How can a small helical protein cover a surface that mixes oily leucines and aromatic rings with charged side chains? Nonpolar groups gain from being buried, while charges need a partner or access to water. That is the problem posed by E285, a bacterial protein, and here an 86-residue minibinder is fitted to it.

The target, possibly one domain of a larger protein: MNGIKALAASLNDLHQQMVLAYTPIVQDIIQSGSQDVQEIEHTLDHLLTCAGHPQGLLLFKSLCRHYYGIDPAAAAQHVHFYREWYEDQESEVRRSG

The starting binder: QLSRSERILSILARQVILIASLIAKARSLGLPSAAAVIQTKFNAILSSSAPAATKAKALIKVTKEIEELAEEEEEEEEEEEKKKKN

Structure prediction before any mutation:
Amino acid sequence: MNGIKALAASLNDLHQQMVLAYTPIVQDIIQSGSQDVQEIEHTLDHLLTCAGHPQGLLLFKSLCRHYYGIDPAAAAQHVHFYREWYEDQESEVRRSG
Amino acid sequence: QLSRSERILSILARQVILIASLIAKARSLGLPSAAAVIQTKFNAILSSSAPAATKAKALIKVTKEIEELAEEEEEEEEEEEKKKKN
Repeated sequence: MNGIKALAASLNDLHQQMVLAYTPIVQDIIQSGSQDVQEIEHTLDHLLTCAGHPQGLLLFKSLCRHYYGIDPAAAAQHVHFYREWYEDQESEVRRSG
Repeated sequence: QLSRSERILSILARQVILIASLIAKARSLGLPSAAAVIQTKFNAILSSSAPAATKAKALIKVTKEIEELAEEEEEEEEEEEKKKKN
């Protein structure tokens, strides 16, 4: 029988676990003014997998803004990856078409 | 400096873990039909010859479909409750 609502709740819980884990990491990077490119890029790559969840997207955007002050071209590449994974179906079809 | 290919593989690996975890949760909640449907989609995506980027997008779409179906079911239940007077 079917528990589509239970599946959606489970998915939300999995995304929230990722958000909880990364919130203090992102806050520490931004508040310290960190320029540790390896850590920033690693964190952005992980956040991308929960960026379909609203709180994950907020963390992703915040860290991209910080990274833009360090390497704007690299930060833009991460934003373009987000769009490719999450926004591409309707927008890309219209632009390609 | 990570290559585009390395980022795509990292995204795919993490989506594989997410969907595998969701299937396990569905089974532990006593939802074998839902678990089987997702397992079938998961296996078909992974066994295909599609590029890693295509597989990652397909796994992300599975999660969006679950959310959309749950929202549709909630809307239908609210409409049925309002119409019980008839």

All structures and binding outcomes here are computed, and none has been checked by experiment. Each round makes its mutations on the template, meaning the best design so far.

## Round 1: Q15F

Q: Binder Q15, in helix 1, only grazes target T49. Would you expect Q15F to help the binder engage the target?

A: Yes, it is predicted to help, and Q15F enters the template. The ring lies against target L48 and T49, and binder I11 gains contact with target D45 and F81. A large nonpolar side chain probably covers surface that glutamine left open.

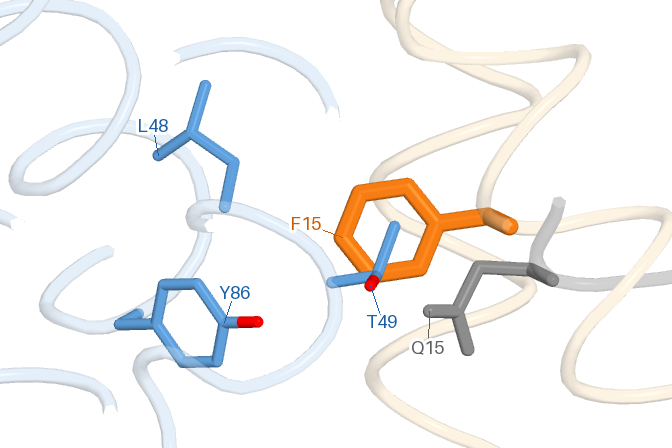
Q15F beside target L48, T49 and Y86, with the old side chain gray, the new one orange and the target's residues blue. Here and below, any dashes link polar atoms that lie close in one sampled model; the text goes by what most predictions agree on, which may be fewer bonds.

## Round 2: I8L

Q: Binder I8, in helix 1, rests on target F81. Is binding better after I8L, or not?

A: It is predicted to be worse, so I8 stays. Leucine reaches target W85 as well as F81, and binder F15 also meets W85, but binder R4 loses F81. Moving the side chain's branch point may disturb the fit around that ring, though the contacts give no clear cause.

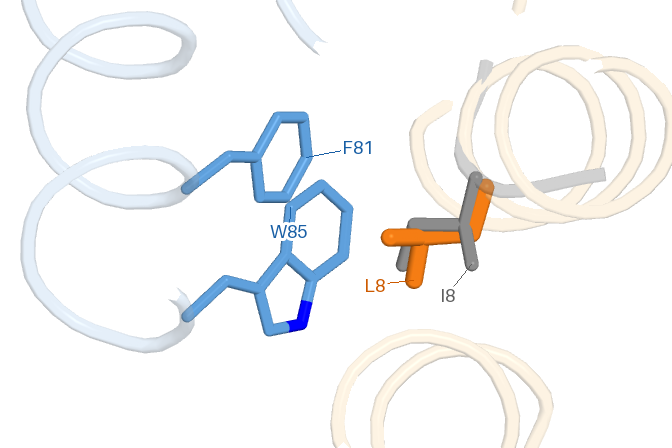
I8L with target F81 and W85.

## Round 3: A53M and A70Y

Q: In binder helix 3, A53 makes a backbone hydrogen bond to target W85, and A70 touches target I4 and K5. Is binding enhanced by A53M with A70Y?

A: No, predicted binding is diminished, and neither is kept. M53 retains the hydrogen bond and lies against target F81, E84 and W85, while Y70 trades target I4 for A8. Binder L22 loses target L14, and binder E73 loses target K5. Added bulk may push the helices apart, but either mutation could be responsible.

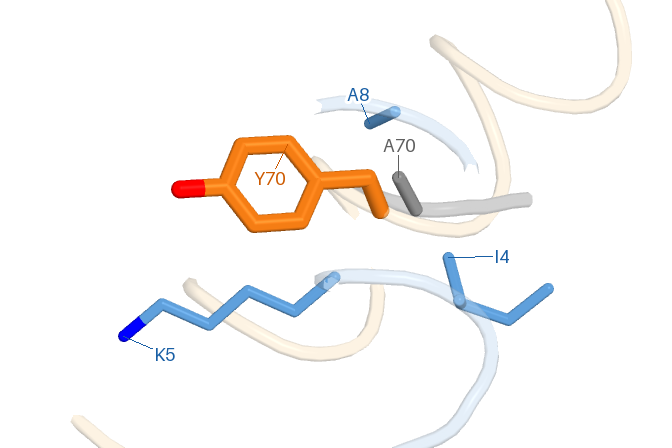
A70Y with target I4, K5 and A8.

## Round 4: Q1P

Q: Binder Q1, at the start of the chain, touches target V37 and hydrogen-bonds to target D71. Does Q1P leave the target bound more firmly than the template does?

A: No, about as firmly in the prediction, and the template is unchanged. Proline makes no lasting contact with the target. Chain ends are often mobile, so the glutamine's interactions may have been worth little.

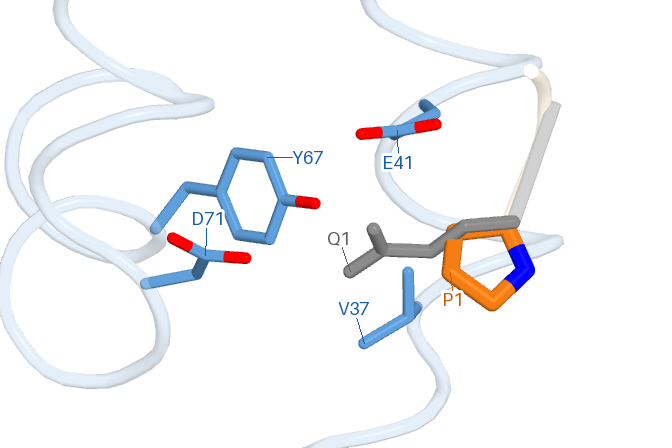
Q1P with target V37, E41, Y67 and D71.

## Round 5: R7K

Q: Binder R7, in helix 1, forms a salt bridge with target E41 and touches H78 and F81. Is R7K an improvement over the template?

A: No, its computed binding is on par, and R7 stays. Lysine pairs with target E41 and D45 and still touches H78 and F81, while binder E73 loses target K5. Either positive side chain seems to suit this acidic patch.

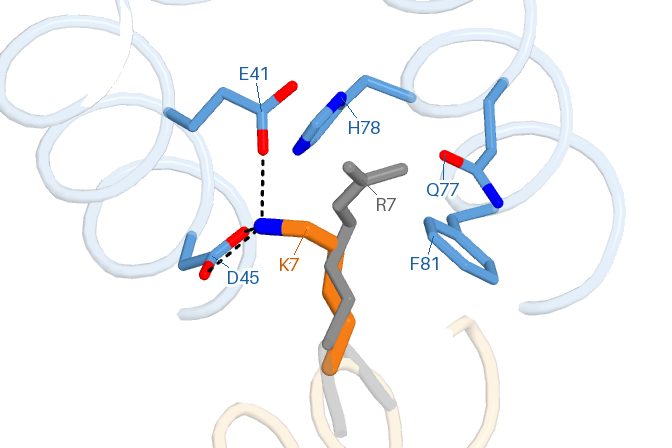
R7K among target E41, D45, H78 and F81.

## Round 6: I60V

Q: Binder I60, in helix 3, sits against target W85 and Y86. Is binding preserved with I60V?

A: It is predicted to be preserved and improved, so I60V joins the template. Valine keeps both contacts, and binder F15 now reaches the same rings, although binder I66 and E73 lose target I4 and K5, respectively. Removing a methyl group may let the aromatic side chains settle together.

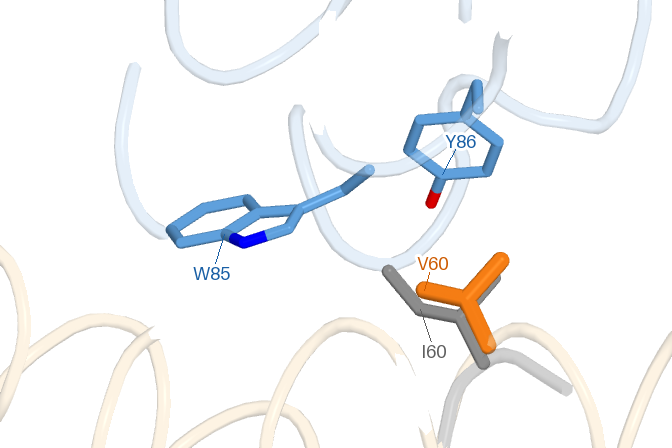
I60V with target W85 and Y86.

## Round 7: F15L and K25M

Q: In binder helix 1, F15 contacts target L48, T49, W85 and Y86, while K25 touches target S10 and L14 and pairs with D13. Would you expect F15L with K25M to help?

A: No, the pair should greatly hinder engagement, according to the prediction, and is dropped. L15 retains only T49, and M25 keeps S10 and L14 without the salt bridge. Binder S10, I11 and L22 also lose contacts. Losing the ring is a plausible cause, given round 1, but this round cannot separate the mutations.

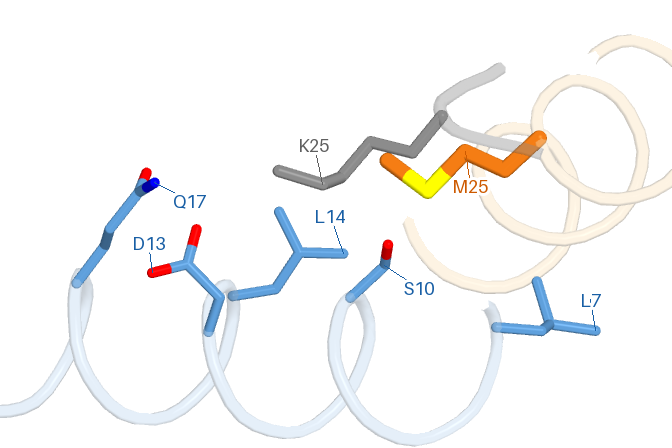
K25M with target S10, D13 and L14.

## Round 8: I66V

Q: Binder I66, in helix 3, lies against target L7 and A8. Is binding better after I66V, or not?

A: It is predicted to be far worse, and I66 stays. Valine touches the same residues, and binder R7 and A26 gain contacts, but binder F15 loses target L48 and W85, and binder S10 loses its hydrogen bond to target D45. These distant changes suggest that a snug fit at position 66 helps seat the whole binder.

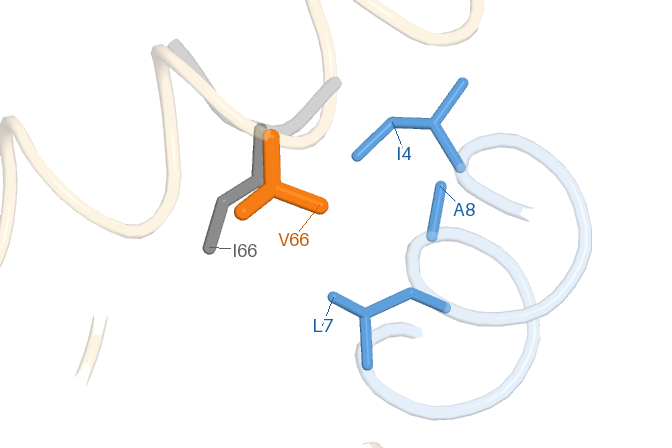
I66V with target I4, L7 and A8.

## Round 9: A70G

Q: Binder A70, in helix 3, meets target I4 and K5. Is binding enhanced by A70G?

A: No, modelled binding is diminished, so A70 remains. Glycine only brushes target I4, K5 and A8, although binder E73 gains hydrogen bonds to the backbone of target I4 and K5. Alanine's methyl group probably fills a small space, and glycine also tends to destabilize helices.

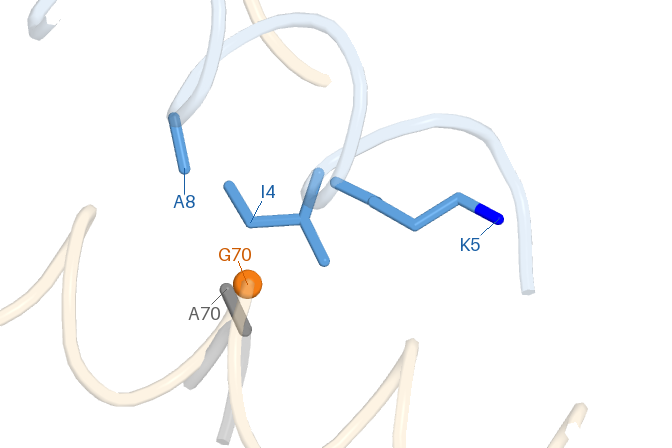
A70G with target I4, K5 and A8.

## Round 10: I11M

Q: Binder I11, in helix 1, contacts target D45, L48, F81 and W85. Does I11M leave the target bound more firmly than the template does?

A: No, much less firmly in the prediction, and it is discarded. Methionine keeps only L48 and W85. Despite some gains elsewhere, binder R7 and S10 lose hydrogen bonds to target Q77 and D45, and binder F15 loses target L48. A flexible, unbranched chain probably fills this space less well than compact isoleucine.

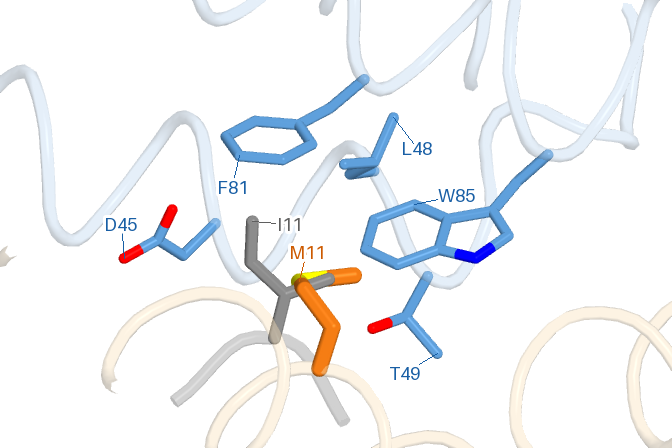
I11M among target D45, L48, F81 and W85.

## Round 11: I66W

Q: Binder I66 still sits against target L7 and A8. Is I66W an improvement over the template?

A: No, it is a large predicted step backward and is not kept. The complex cannot be modelled with confidence, so there are no new contacts to interpret. Tryptophan is probably too bulky here. Together with round 8, this suggests a narrow size requirement.

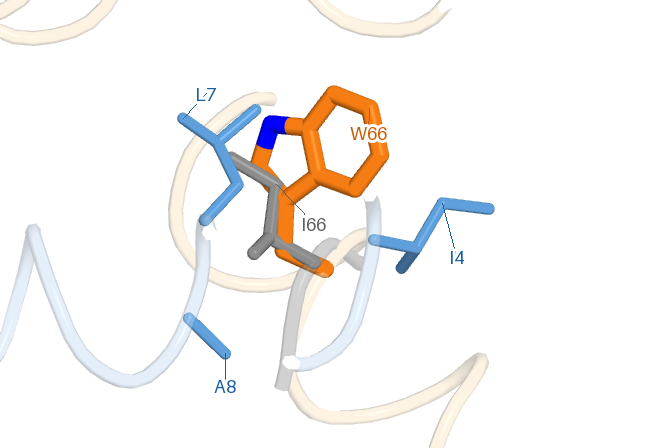
I66W with target I4, L7 and A8.

## Round 12: K25H

Q: Binder K25, in helix 1, touches target S10 and L14 and forms a salt bridge with D13. Is binding preserved with K25H?

A: Yes, predicted binding is essentially preserved, and the template keeps K25. Histidine holds S10 and L14 without the salt bridge, while binder I66 and E73 regain target I4 and K5. The charge pair appears dispensable, which points toward F15L in round 7, though methionine at 25 was never tested alone.

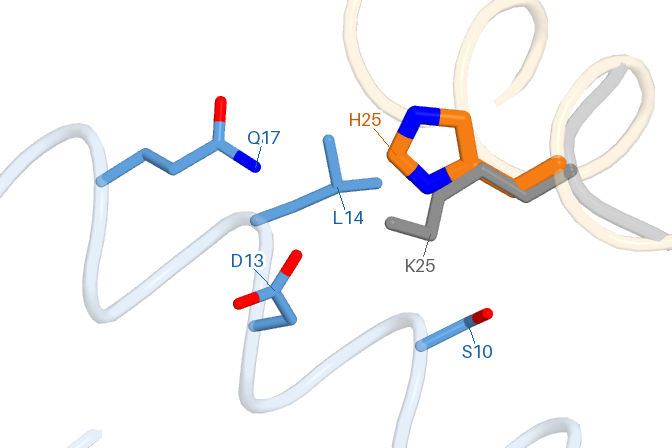
K25H with target S10, D13 and L14.

## Round 13: A53S

Q: Binder A53, in helix 3, makes a backbone hydrogen bond to target W85. Would you expect A53S to help?

A: Yes, it is predicted to help, and A53S enters the template. Serine keeps that bond and adds another to W85. Binder I66 regains target I4, while binder S10 loses its bond to target D45. The hydroxyl probably supplies a polar partner with little added bulk.

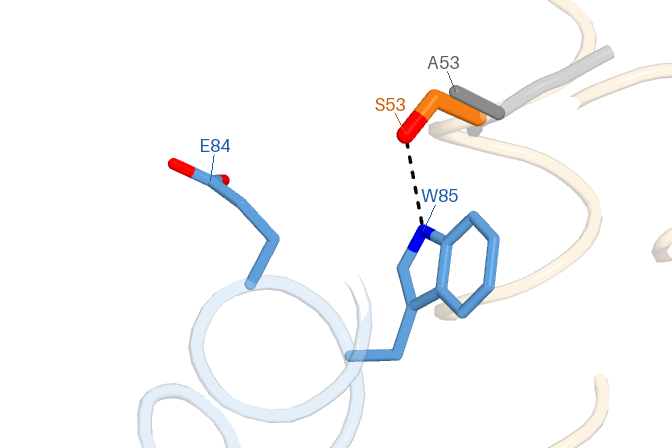
A53S with target E84 and W85.

## Round 14: R14K and A56I

Q: Binder R14, in helix 1, touches target D45 and H46 and hydrogen-bonds to H46. Binder A56, in helix 3, touches target W85. Is binding better after R14K with A56I, or not?

A: Better, yes, by prediction, and both are carried forward. K14 keeps its neighbours without the hydrogen bond, and I56 lies against W85. Binder I8 gains target W85, while binder I11 loses target L48 and binder F15 loses W85. Isoleucine may cover the tryptophan more fully, but neither mutation can be credited alone.

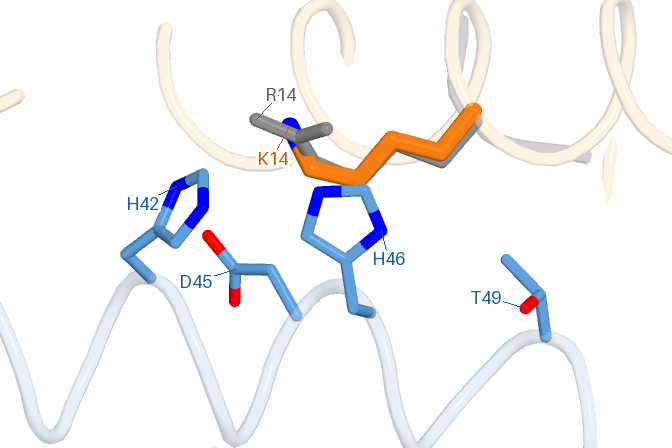
R14K with target D45, H46 and T49.

## Round 15: A26W

Q: Binder A26, in helix 1, makes only glancing contact with target L7. Is binding enhanced by A26W?

A: No, computed binding is diminished, and A26 stays. Tryptophan does lie against L7, but binder F15 and K64 lose target Y86, and binder S21 loses target L14. The large ring may gain its local contact by shifting the rest of the binder.

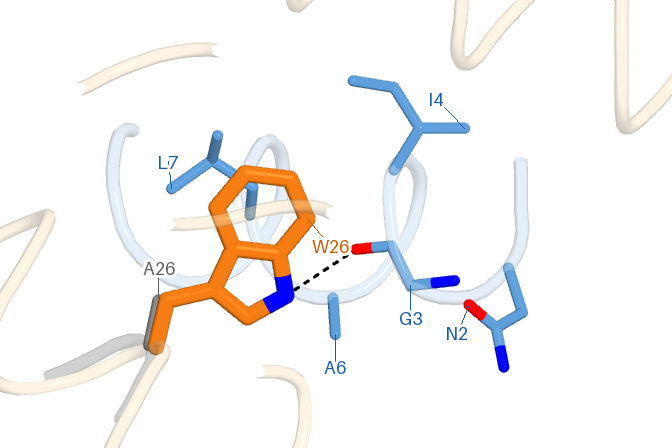
A26W with target I4, A6 and L7.

## Round 16: R4Q

Q: Binder R4, in helix 1, rests on target F81. Does R4Q leave the target bound more firmly than the template does?

A: No, about as firmly in the model, so R4 stays. Glutamine keeps F81 and adds a hydrogen bond to target Q77. The positive charge seems unnecessary, and the new bond may merely replace one with water.

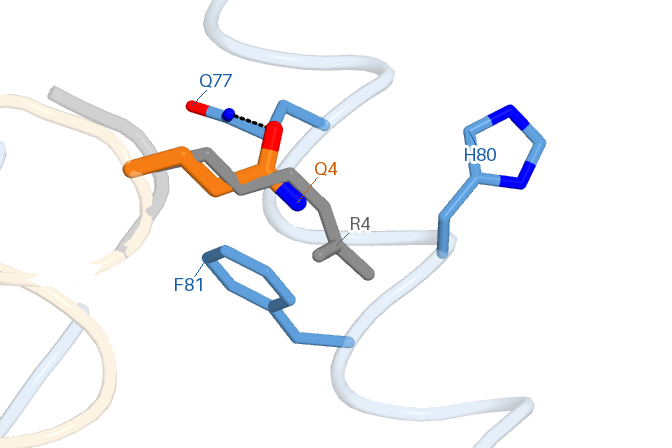
R4Q with target Q77, H80 and F81.

## Round 17: L69K

Q: Binder L69, in helix 3, touches target I4. Is L69K an improvement over the template?

A: No, it is predicted to be on par and is not adopted. Lysine still touches I4, and binder K57 gains a hydrogen bond to the backbone of target E84. Lysine's hydrocarbon stem can probably stand in for leucine while its charge stays in water.

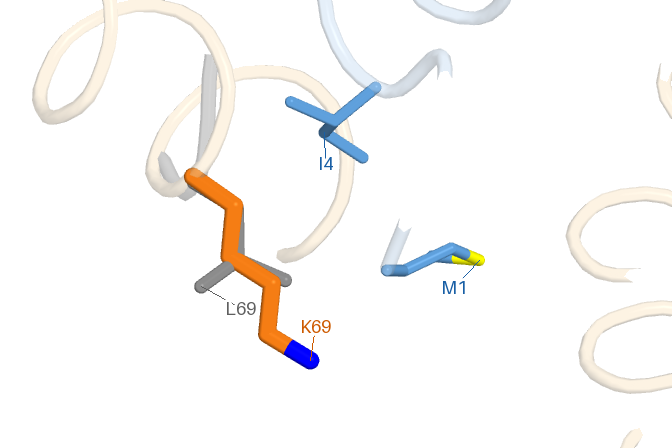
L69K with target M1 and I4.

## Round 18: R7H and I8R

Q: In binder helix 1, R7 pairs with target E41 and touches F81, while I8 contacts target F81 and W85. Is binding preserved with R7H and I8R together?

A: Yes, predicted binding is essentially preserved, and the template stands. H7 hydrogen-bonds to target E41 and D45 and touches H78 and F81, while R8 keeps both aromatic contacts. Binder R4 shifts from target F81 to Q77, among other changes. Hydrogen bonds may replace the salt bridge, and arginine's stem may replace isoleucine, but opposing effects could also cancel.

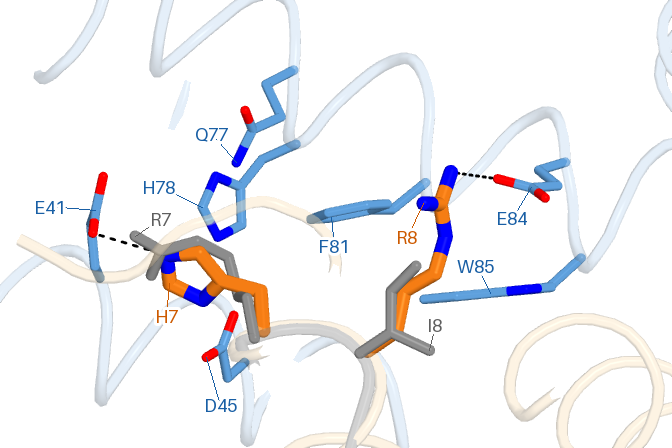
R7H and I8R with target E41, D45, H78, F81 and W85.

## What this target wants

The best design carries R14K, Q15F, A53S, A56I and I60V. It is predicted to bind far better than the start, with a confidently modelled interface.

Its sequence: QLSRSERILSILAKFVILIASLIAKARSLGLPSAAAVIQTKFNAILSSSAPASTKIKALVKVTKEIEELAEEEEEEEEEEEKKKKN

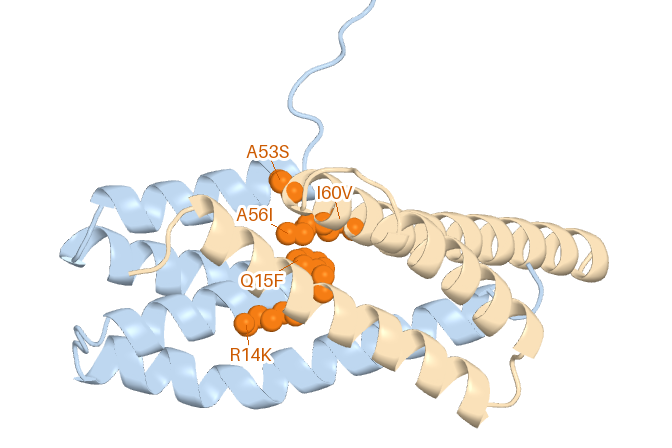
The final complex, with the target pale blue, the binder pale orange and the side chains that differ from the start as orange spheres.

The predictions favor closely fitted nonpolar side chains in two regions. Around target L48, T49, F81, W85 and Y86, they favor isoleucine at binder position 11, phenylalanine at 15 and valine at 60, with serine at 53 to hydrogen-bond to W85. Isoleucine at 56 and lysine at 14 are supported only as a pair. Against target I4, K5, L7 and A8, they favor isoleucine at binder position 66 and alanine at 70. Binder L18 and L22 cover target L14 between these regions, but were never varied.

Binder positions 1, 4, 25 and 69 tolerate the substitutions tried, and position 7 appears to accept a positive or hydrogen-bonding side chain facing target E41 and D45. The predictions argue against methionine at binder position 11, either valine or tryptophan at 66, glycine at 70, leucine at 8 and tryptophan at 26. They favor a side chain that fits its space and preserves the rest of the interface over one that merely adds a local contact.